The target is a Catovirus protein with a serine hydrolase FSH domain, part of the alpha/beta hydrolase fold superfamily. Its binding site consists mostly of loops, which mix aromatic and aliphatic side chains with charged ones.

Target sequence: MKILCIHGFRSSGDILCKSLDSLQKKLKKDNIYFDCITSPTHYIKTNDETSDFQDNKYYQWWSTSRENLFYERTYDSIYESIEYIYNMYQNDNYDGILGYSQGSVLTQIILYLQEHSNLFEQKYHKFKFNFKFGILACTFNITDNVLKDIYSHKLSVPILNIYGSNDELVPFEISKSFSDKCINIMNFEHRGKHYVPTTLDMKNILISFVQKVKGATEKIENIKI

Starting binder, a helical minibinder of 93 residues: MMSRKEMIEEVKEILGEYLREAVKENVPVDVEIIMEIYDALDELYESGNPEYLEEAKKLIREIKKNASKKGDKKAEKLMKKMLDILEEYEKNS

This is the structural model for those sequences.
């Protein structure tokens, strides 16, 4: 089972996968693999526009337009980010998707596009994702002025929703509230902060979640006879 | 007179109070602006570059302006308190 992993703001696929190394080692015998993708969009510091060299090891999936109005946001480059992930998805066989922080919000968008493509502009309809499950870590709400309207609908794909009760960046209540948008959800609250836990409990929850997803898939395939 | 570290720690504490109050009162929070403020403060701490101080003030003013527009006096007061600390630090730098 292969999971496509989406890093957070000011991060990279390498940073995310390195943070998952301990968990990946614990999953070695369970045939569960993390495959982390790096955004094609560099994180650009607003104050470094005159720099002649870029020692920029950090990436993002979108930036927020600074031109305007509180809480009226546009996710710059969101189409290109989805297209890039779709190209990666087409070139391999992924069973699930995992998103961390900003990457978890992008994961929400992708799963909504998968289930409710009619809520999206026509240009997105060529992206035919079919992930069997999603994992969200430290998730928060879509704030793009157009995309946030997809919240009028619920997700039916199995979701594992992970959050830390001591998260100082994303209050756990925000991450937990995403459950209201899901028909099939498993929540995992840990006592930590803004990270994906790599503990034995995290391993056990992930294995339990994946087994539940496999059991449901096998029942559906047996009915198709 | 506050050191750069002490100023940033105090501003982060007030930002945490804002988040806790918003959650308690079920007031929507723009998490992306909050992350941008934290990032600007961390860059200011590490580099001392006043451009990051100006960026943090700009973002906090955006939250304050929205709080004022919505009549959220608690949030407005917390944003003003953070701005006062940042501006006092700027004067003494």
């Amino acid at each position: 089972m292969k999971i496509l992993c989406i890093h957070g703001f000011r991060s990279s696929g390498d940073i995310l996968c390195k943070s998952l190394d301990s968990l990946q080692k614990k999953l070695k015998k369970d045939n569960i693999y993390f495959d982390c993708i790096t955004s094609p969009t560099h994180y650009i510091k607003t104050n470094d526009e005159t720099s002649d060299f870029q020692d920029n090891k950090y990436y993002q999936w979108w930036s927020t337009s600074r031109e305007n109005l509180f809480y009226e946001r546009t996710y710059d480059s969101i189409y290109e980010s989805i297209e890039y992930i779709y190209n990666m998805y087409q070139n391999d066989n992924y069973d699930g998707i995992l998103g961390y922080s900003q990457g978890s919000v992008l994961t929400q968008i992708i799963l909504y596009l998968q289930e409710h493509s009619n809520l999206f502009e026509q240009k997105y309809h060529k992206f035919k994702f079919n992930f069997k499950f999603g994992i969200l870590a430290c998730t928060f709400n879509i704030t793009d002025n157009v995309l946030k309207d997809i919240y009028s609908h619920k997700l039916s794909v199995p979701i594992l929703n992970i959050y830390g009760s001591n998260d100082e960046l994303v209050p756990f209540e925000i991450s937990k509230s995403f459950s209201d948008k899901c028909i099939n959800i498993m929540n995992f609250e840990h006592r930590g902060k803004h990270y994906v836990p790599t503990t034995l409990d995290m391993k056990n929850i992930l294995i339990s979640f994946v087994q539940k997803v496999k059991g449901a898939t096998e029942k559906i395939e047996n009915i198709k006879i | 007179m506050m050191s750069r570290k002490e100023m940033i720690e105090e501003v982060k504490e007030i930002l945490g109070e804002y988040l806790r109050e918003a959650v308690k009162e079920n007031v929507p929070v723009d998490v992306e602006i909050i992350m941008e403020i934290y990032d600007a403060l961390d860059e200011l701490y590490e580099s001392g570059n006043p451009e990051y101080l100006e960026e943090a003030k700009k973002l906090i003013r955006e939250i304050k302006k929205n709080a004022s527009k919505k009549g959220d006096k608690k949030a407005e007061k917390l944003m003003k308190k953070m701005l006062d600390i940042l501006e006092e630090y700027e004067k003494n730098s």

Every structure and binding effect here is computed, not measured. Mutations are always in the binder, and the residues they contact belong to the target. Each design is built on, and compared with, the best design so far.

## Tyr18 and Tyr38

Q: Tyr18 in helix 1 grazes target Tyr71, and Tyr38 in helix 2 rests on Leu169. What follows from Tyr18 to His and Tyr38 to Trp?

A: Expected binding hardly changes, so the starting design stays. His18 has no lasting contact, while Trp38 adds Glu168 without evident benefit.

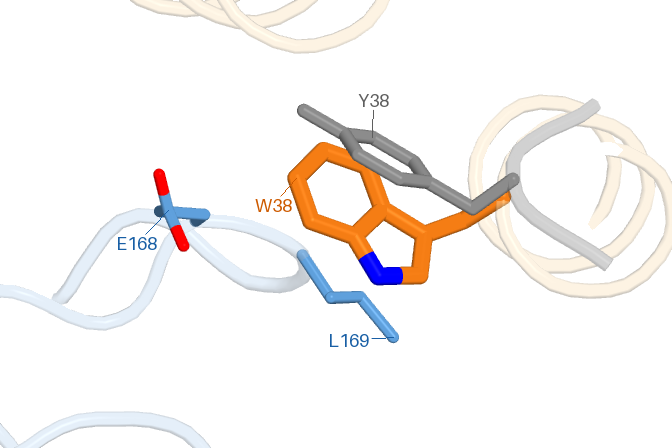
Tyr38 to Trp, with the old side chain gray, the new one orange, and target Glu168 and Leu169 blue. In every panel, a dashed line is a polar contact in that particular model; the text follows the consensus of the predictions, so the two can differ.

## Val23 and Tyr38

Q: Val23 in helix 1 touches target Pro171 and Glu173. How does Val23 to Ala fare alongside Tyr38 to His, at Leu169?

A: The design is expected to bind about as well and is not kept. Ala23 meets Ile174 instead and His38 retains Leu169, perhaps an even trade.

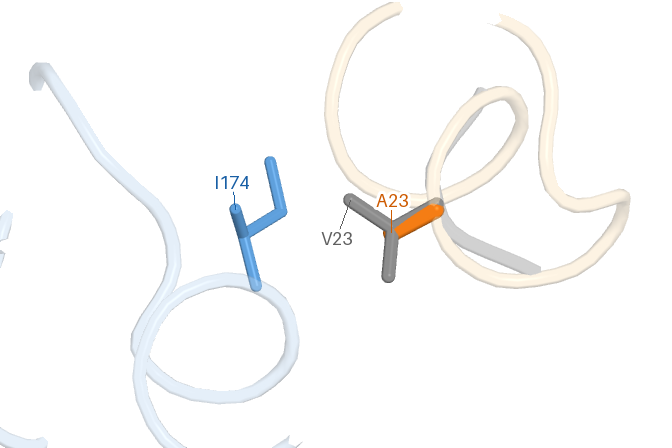
Val23 to Ala near target Ile174, with the old binder laid onto the new pose.

## Glu32, Glu36 and Tyr52

Q: In helix 2, Glu32 hydrogen-bonds to target Trp62, Tyr75 and Thr143, and Glu36 pairs with Arg73. Tyr52 in helix 3 skims Lys45, Asn47 and Asp48. What about Glu32 to Val, Glu36 to Trp and Tyr52 to Trp?

A: This is expected to be a weaker binder and is dropped. The pose shifts, with Trp36 against Phe9, Arg66 and Leu69, and Trp52 against Lys45 and Phe53. Val32 merely touches Trp62, so the new packing probably fails to repay the lost polar bonds.

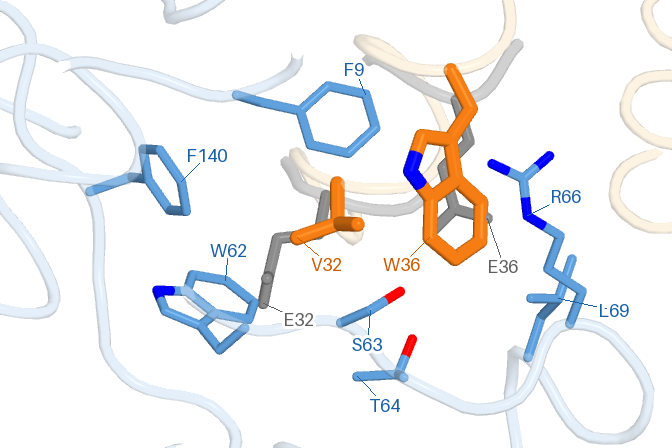
Glu32 to Val and Glu36 to Trp near target Phe9, Trp62, Arg66 and Leu69.

## Ile33, Tyr38 and Glu51

Q: Ile33 in helix 2 touches target Arg73, Tyr38 touches Leu169, and Glu51 in helix 3 touches Asn47. What do Ile33 to Leu, Tyr38 to Phe and Glu51 to Lys do?

A: Predicted binding stays level, and none is kept. Leu33 moves to Phe70, Phe38 adds Glu168, and Lys51 loses contact, suggesting Asn47 contributes little.

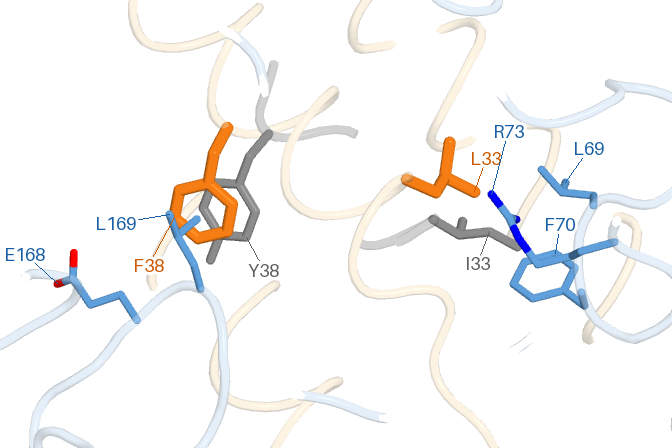
Ile33 to Leu and Tyr38 to Phe near target Phe70, Arg73, Glu168 and Leu169.

## Glu43 and Glu55

Q: Glu43 in helix 2 forms salt bridges with target Arg10 and Lys45, while Glu55 in helix 3 brushes Asn47. What comes of Glu43 to Lys and Glu55 to Phe?

A: A comparable binder is expected, so the start remains. Lys43 sits near two positive charges, and Phe55 only grazes Arg66. The contacts do not explain why this reversal is tolerated.

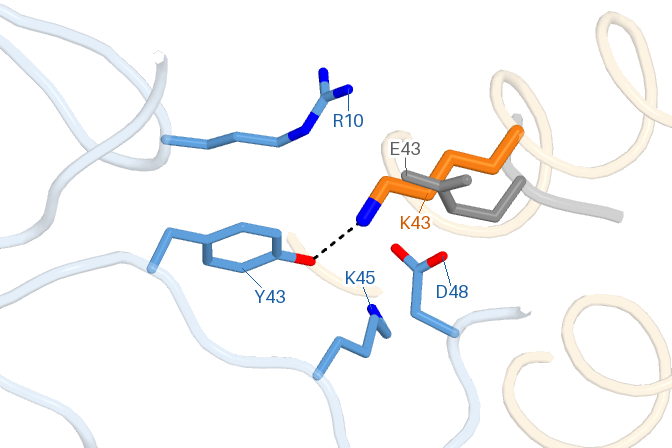
Glu43 to Lys beside target Arg10 and Lys45.

## Tyr18 and Glu51

Q: With Tyr18 skimming target Tyr71 and Glu51 against Asn47, what happens after Tyr18 to Phe and Glu51 to Pro?

A: Binding is expected to be similar, and neither is retained. In a shifted pose, Phe18 reaches Phe70 and Pro51 has no steady partner. Added nonpolar packing may offset hydrogen bonds lost by binder Glu32.

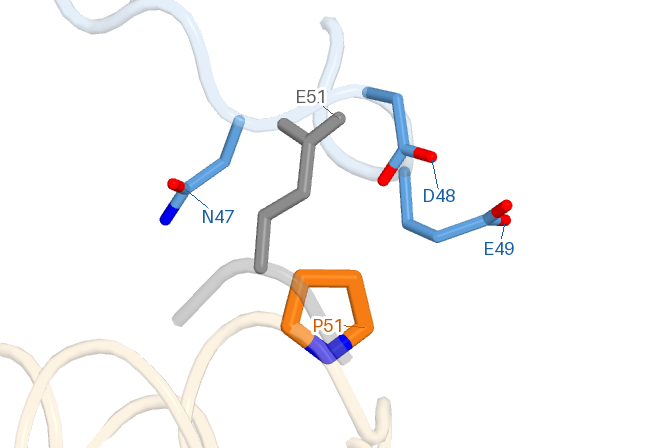
Glu51 to Pro near target Asn47, Asp48 and Glu49.

## Val29 and Lys69

Q: Val29, in the loop before helix 2, lightly touches target Ile174, and Lys69 in helix 3 has no regular partner. What about Val29 to Glu with Lys69 to Glu?

A: The result is expected to be a much weaker binder and is discarded. No reliable pose emerges, so contacts cannot explain it. A charge beside nonpolar Ile174 is one possible cause.

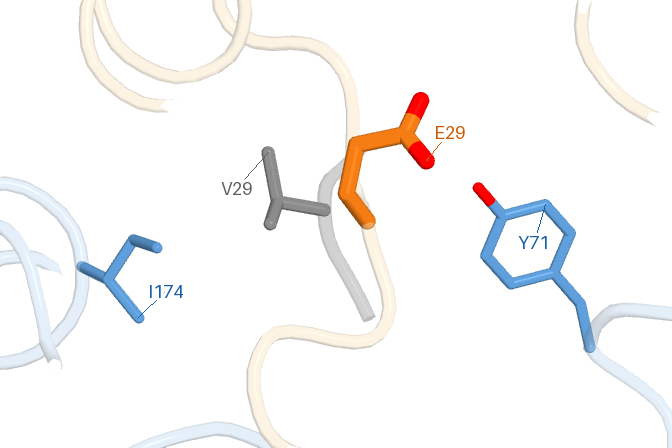
Val29 to Glu, laid onto the earlier design's pose, near target Tyr71 and Ile174.

## Met35 and Lys58

Q: Met35 in helix 2 lies against target Phe140, and Lys58 in helix 3 just reaches Arg66. How do Met35 to Ile and Lys58 to Glu fare?

A: Together they are expected to give a stronger binder, now the best design so far. Ile35 touches both Phe140 and Leu169, while Glu58 has no stable contact. The branched side chain may fit better, and removing a positive charge near Arg66 may also help.

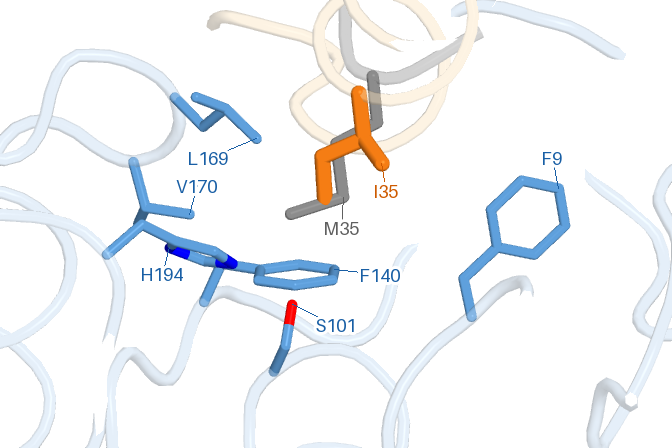
Met35 to Ile among target Phe9, Phe140 and Leu169.

## Glu32, Asp39 and Glu51

Q: Glu32 now pairs with target Arg73 besides making its hydrogen bonds, Asp39 in helix 2 pairs with Arg10, and Glu51 touches Asn47. What follows Glu32 to Arg, Asp39 to Phe and Glu51 to Ala?

A: A far weaker binder is expected, and it is set aside. Arg32 bonds to Thr64 but lies near positive Arg73, Phe39 meets Phe9 and Arg10, and Ala51 makes little contact. Lost polar bonds and charge repulsion are likely causes.

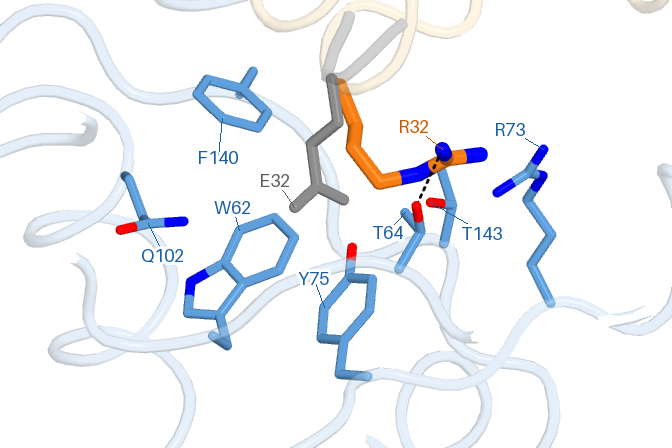
Glu32 to Arg among target Trp62, Thr64, Arg73, Tyr75 and Thr143.

## Glu32, Ile33 and Tyr38

Q: Glu32 holds those same bonds, Ile33 now rests on target Leu69 and Phe70, and Tyr38 on Leu169. What of Glu32 to Ile, Ile33 to Arg and Tyr38 to Lys?

A: This design is expected to be a much weaker binder and is dropped. The pose moves, Ile32 meets Phe9, Gln102 and Phe140, and Lys38 keeps Leu169. Arg33 bonds to the Thr64 backbone but approaches Arg66 and Arg73, so repulsion probably compounds the loss of the glutamate's bonds.

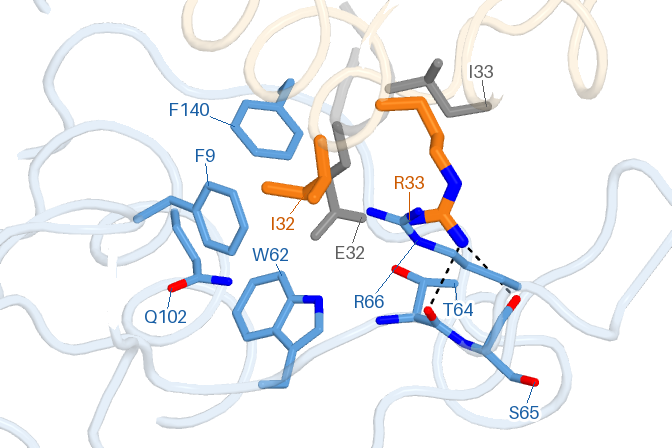
Glu32 to Ile and Ile33 to Arg near target Phe9, Thr64, Arg66 and Phe140.

## Asp39, Glu51 and Lys69

Q: Asp39 pairs with target Arg10, Glu51 touches Asn47, and Lys69 lacks a partner. What do Asp39 to Ser, Glu51 to Val and Lys69 to Glu bring?

A: The expectation is a stronger binder, and all three carry forward. Ser39 hydrogen-bonds to Arg10 and Glu69 to Tyr71, while Val51 brushes Lys45. The new bonds may share the credit. With Glu69 tolerated here, Val29 to Glu looks the likelier cause of that earlier pair's loss.

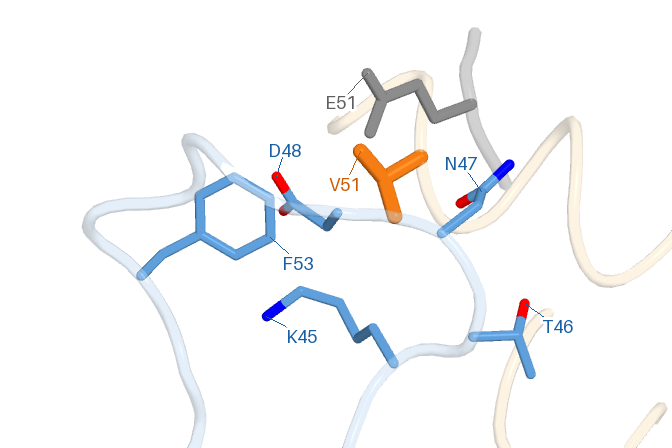
Glu51 to Val near target Lys45, Asn47 and Asp48.

## Glu36 and Tyr38

Q: Glu36 now touches target Phe9, bonds to Thr64 and pairs with Arg66. Tyr38 touches Leu169 and bonds to the Glu168 backbone. What about Glu36 to Met and Tyr38 to His?

A: This is expected to be a stronger binder and becomes the best design so far. Met36 keeps Phe9, and His38 keeps both of tyrosine's contacts. Since His38 appeared earlier in a neutral design, methionine's nonpolar fit against Phe9 is a plausible, though unisolated, cause.

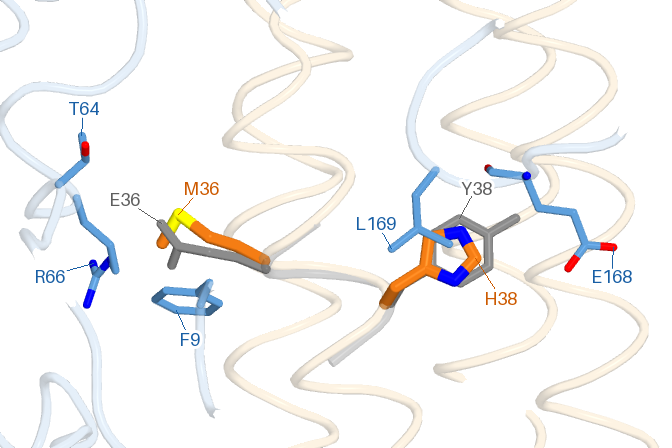
Glu36 to Met and Tyr38 to His near target Phe9, Thr64, Glu168 and Leu169.

## Gly16 and Val29

Q: Neither Gly16 in helix 1 nor Val29 now contacts the target steadily. What results from Gly16 to Val and Val29 to Ile?

A: A stronger binder is expected, so both are kept. Val16 reaches target Glu168 and Ile29 reaches Ile174. The larger nonpolar side chains probably fill unused space.

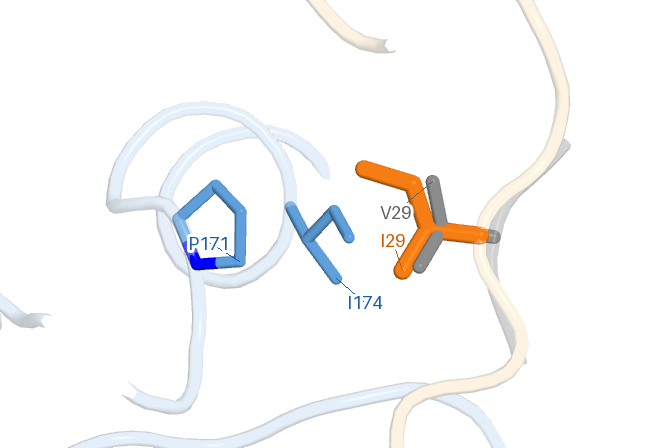
Val29 to Ile beside target Pro171 and Ile174.

## Ala40 and Glu46

Q: In helix 2, Ala40 grazes target Tyr43, while Glu46 pairs with Arg10 and hydrogen-bonds to Tyr58. How do Ala40 to Glu and Glu46 to Gln fare?

A: They leave expected binding about the same and are not adopted. Gln46 loses its contacts as Glu40 pairs with Arg10, so one salt bridge may stand in for another.

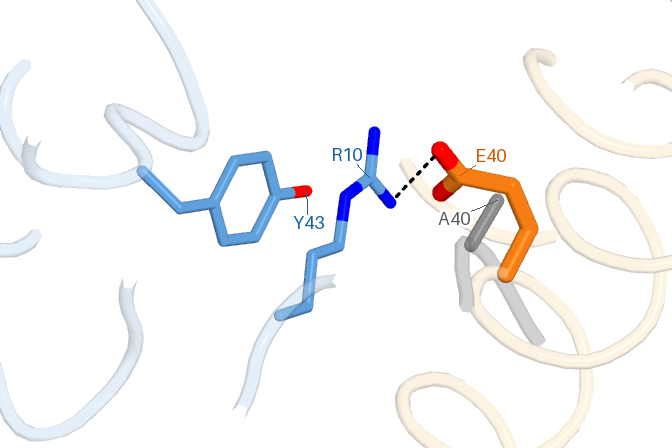
Ala40 to Glu beside target Arg10 and Tyr43.

## Leu59 and Glu62

Q: In helix 3, Leu59 skims target Leu69, while Glu62 touches it and pairs with Arg66. What follows Leu59 to Phe and Glu62 to Lys?

A: No real change is predicted, and the best design so far stands. Phe59 lies against Arg66 and Lys62 against Leu69 and Phe70, perhaps balancing the lost salt bridge.

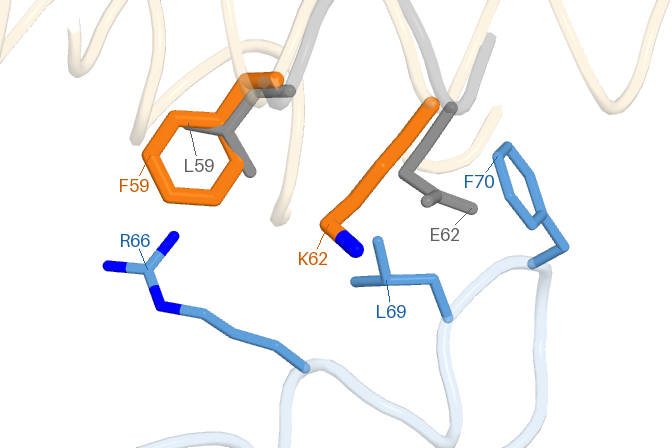
Leu59 to Phe and Glu62 to Lys near target Arg66, Leu69 and Phe70.

## Val31, Ser39 and Tyr52

Q: Val31 in helix 2 touches target Phe140 and Val170, Ser39 touches Phe9, Arg10 and Tyr43, and Tyr52 bonds to Asp48. What of Val31 to Asp, Ser39 to Val and Tyr52 to Gln?

A: Expected to be a weaker binder, this design is dropped. Asp31 keeps the same nonpolar neighbours, probably a costly setting for a charge. Val39 also loses Tyr43 and Gln52 loses Asp48, so blame may be shared.

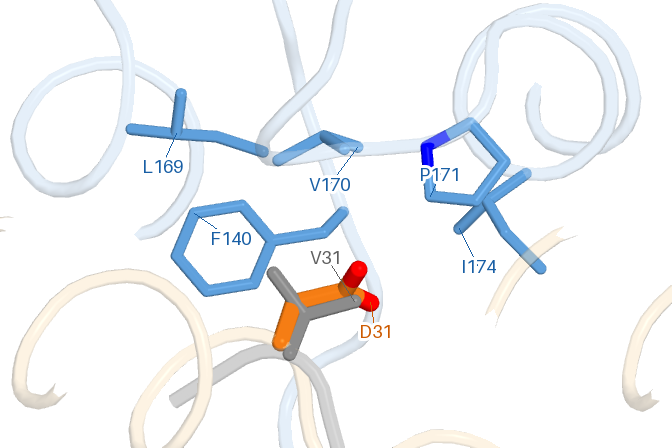
Val31 to Asp beside target Phe140 and Val170.

## Leu19 and Ile35

Q: Leu19 in helix 1 rests on target Leu169 and Pro171, and Ile35 on Phe9 and Phe140. What happens with Leu19 to Phe and Ile35 to Ala?

A: The pair is expected to make a weaker binder and is not kept. Phe19 spans Glu168 through Pro171, but Ala35 scarcely reaches Phe9. Alanine may leave a gap, or the ring may displace neighbouring contacts.

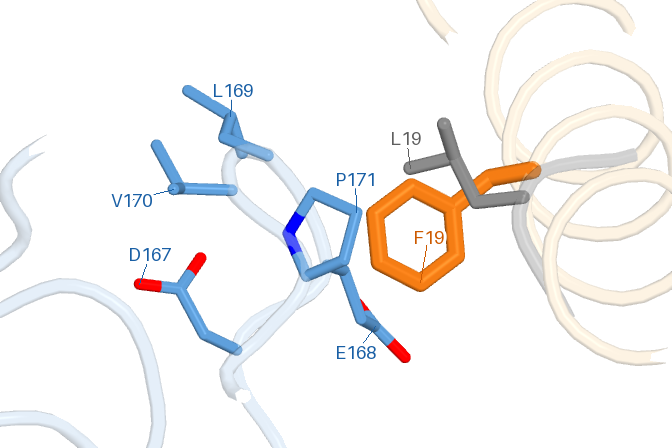
Leu19 to Phe along target Asp167 through Pro171.

## Glu32 and Glu46

Q: Glu32 bonds to target Trp62, Tyr75 and Thr143, and Glu46 to Arg10 and Tyr58. What do Glu32 to Ile and Glu46 to Leu do?

A: A weaker binder is expected, and neither carries forward. Ile32 touches only Trp62, and Leu46 has no steady partner. Their inability to make side-chain hydrogen bonds likely explains the loss.

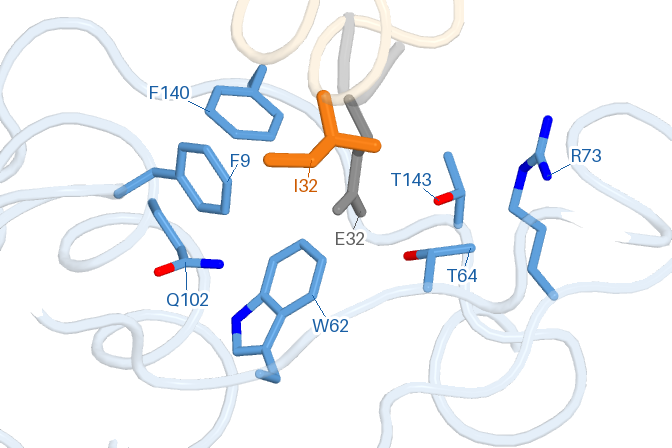
Glu32 to Ile among target Trp62, Arg73, Phe140 and Thr143.

## What the target wants

The overall best design carries Gly16 to Val, Val29 to Ile, Met35 to Ile, Glu36 to Met, Tyr38 to His, Asp39 to Ser, Glu51 to Val, Lys58 to Glu and Lys69 to Glu. It is expected to be a much stronger binder than the start, with a confidently predicted interface.

Final sequence: MMSRKEMIEEVKEILVEYLREAVKENVPIDVEIIIMIHSALDELYESGNPVYLEEAKELIREIKKNASEKGDKKAEKLMKKMLDILEEYEKNS

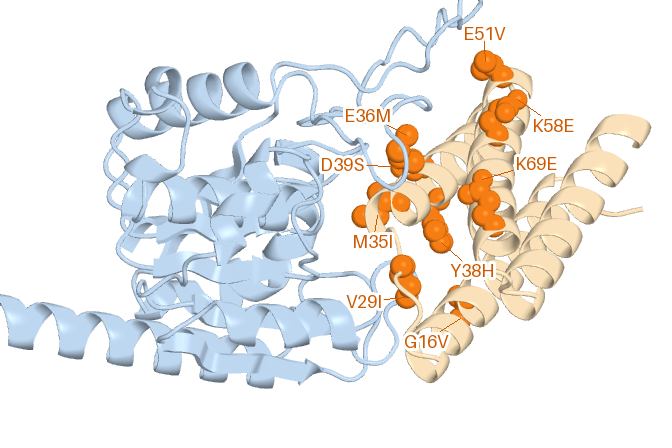
The final complex, with the target pale blue, the binder pale orange and changed side chains as orange spheres.

The predictions favor an interface centred on binder helix 2, with Glu32 bonding to target Trp62, Tyr75 and Thr143. Every design replacing it fares worse, although none changes it alone. Around it, they favor nonpolar side chains at binder positions 31, 35 and 36, covering target Phe9, Phe140 and Val170, and at 16, 19 and 29, along target Glu168 to Ile174.

Near target Arg10, the favored design has a small polar residue at 39 and acids at 43 and 46, while acids at 58 and 62 face target Arg66. Several of these salt bridges appear exchangeable, and position 38 accepts various rings. The predictions argue against acids at 29 or 31, positive charge at 32 or 33, and shrinking 35 to alanine, with each warning drawn from mutations made in combination.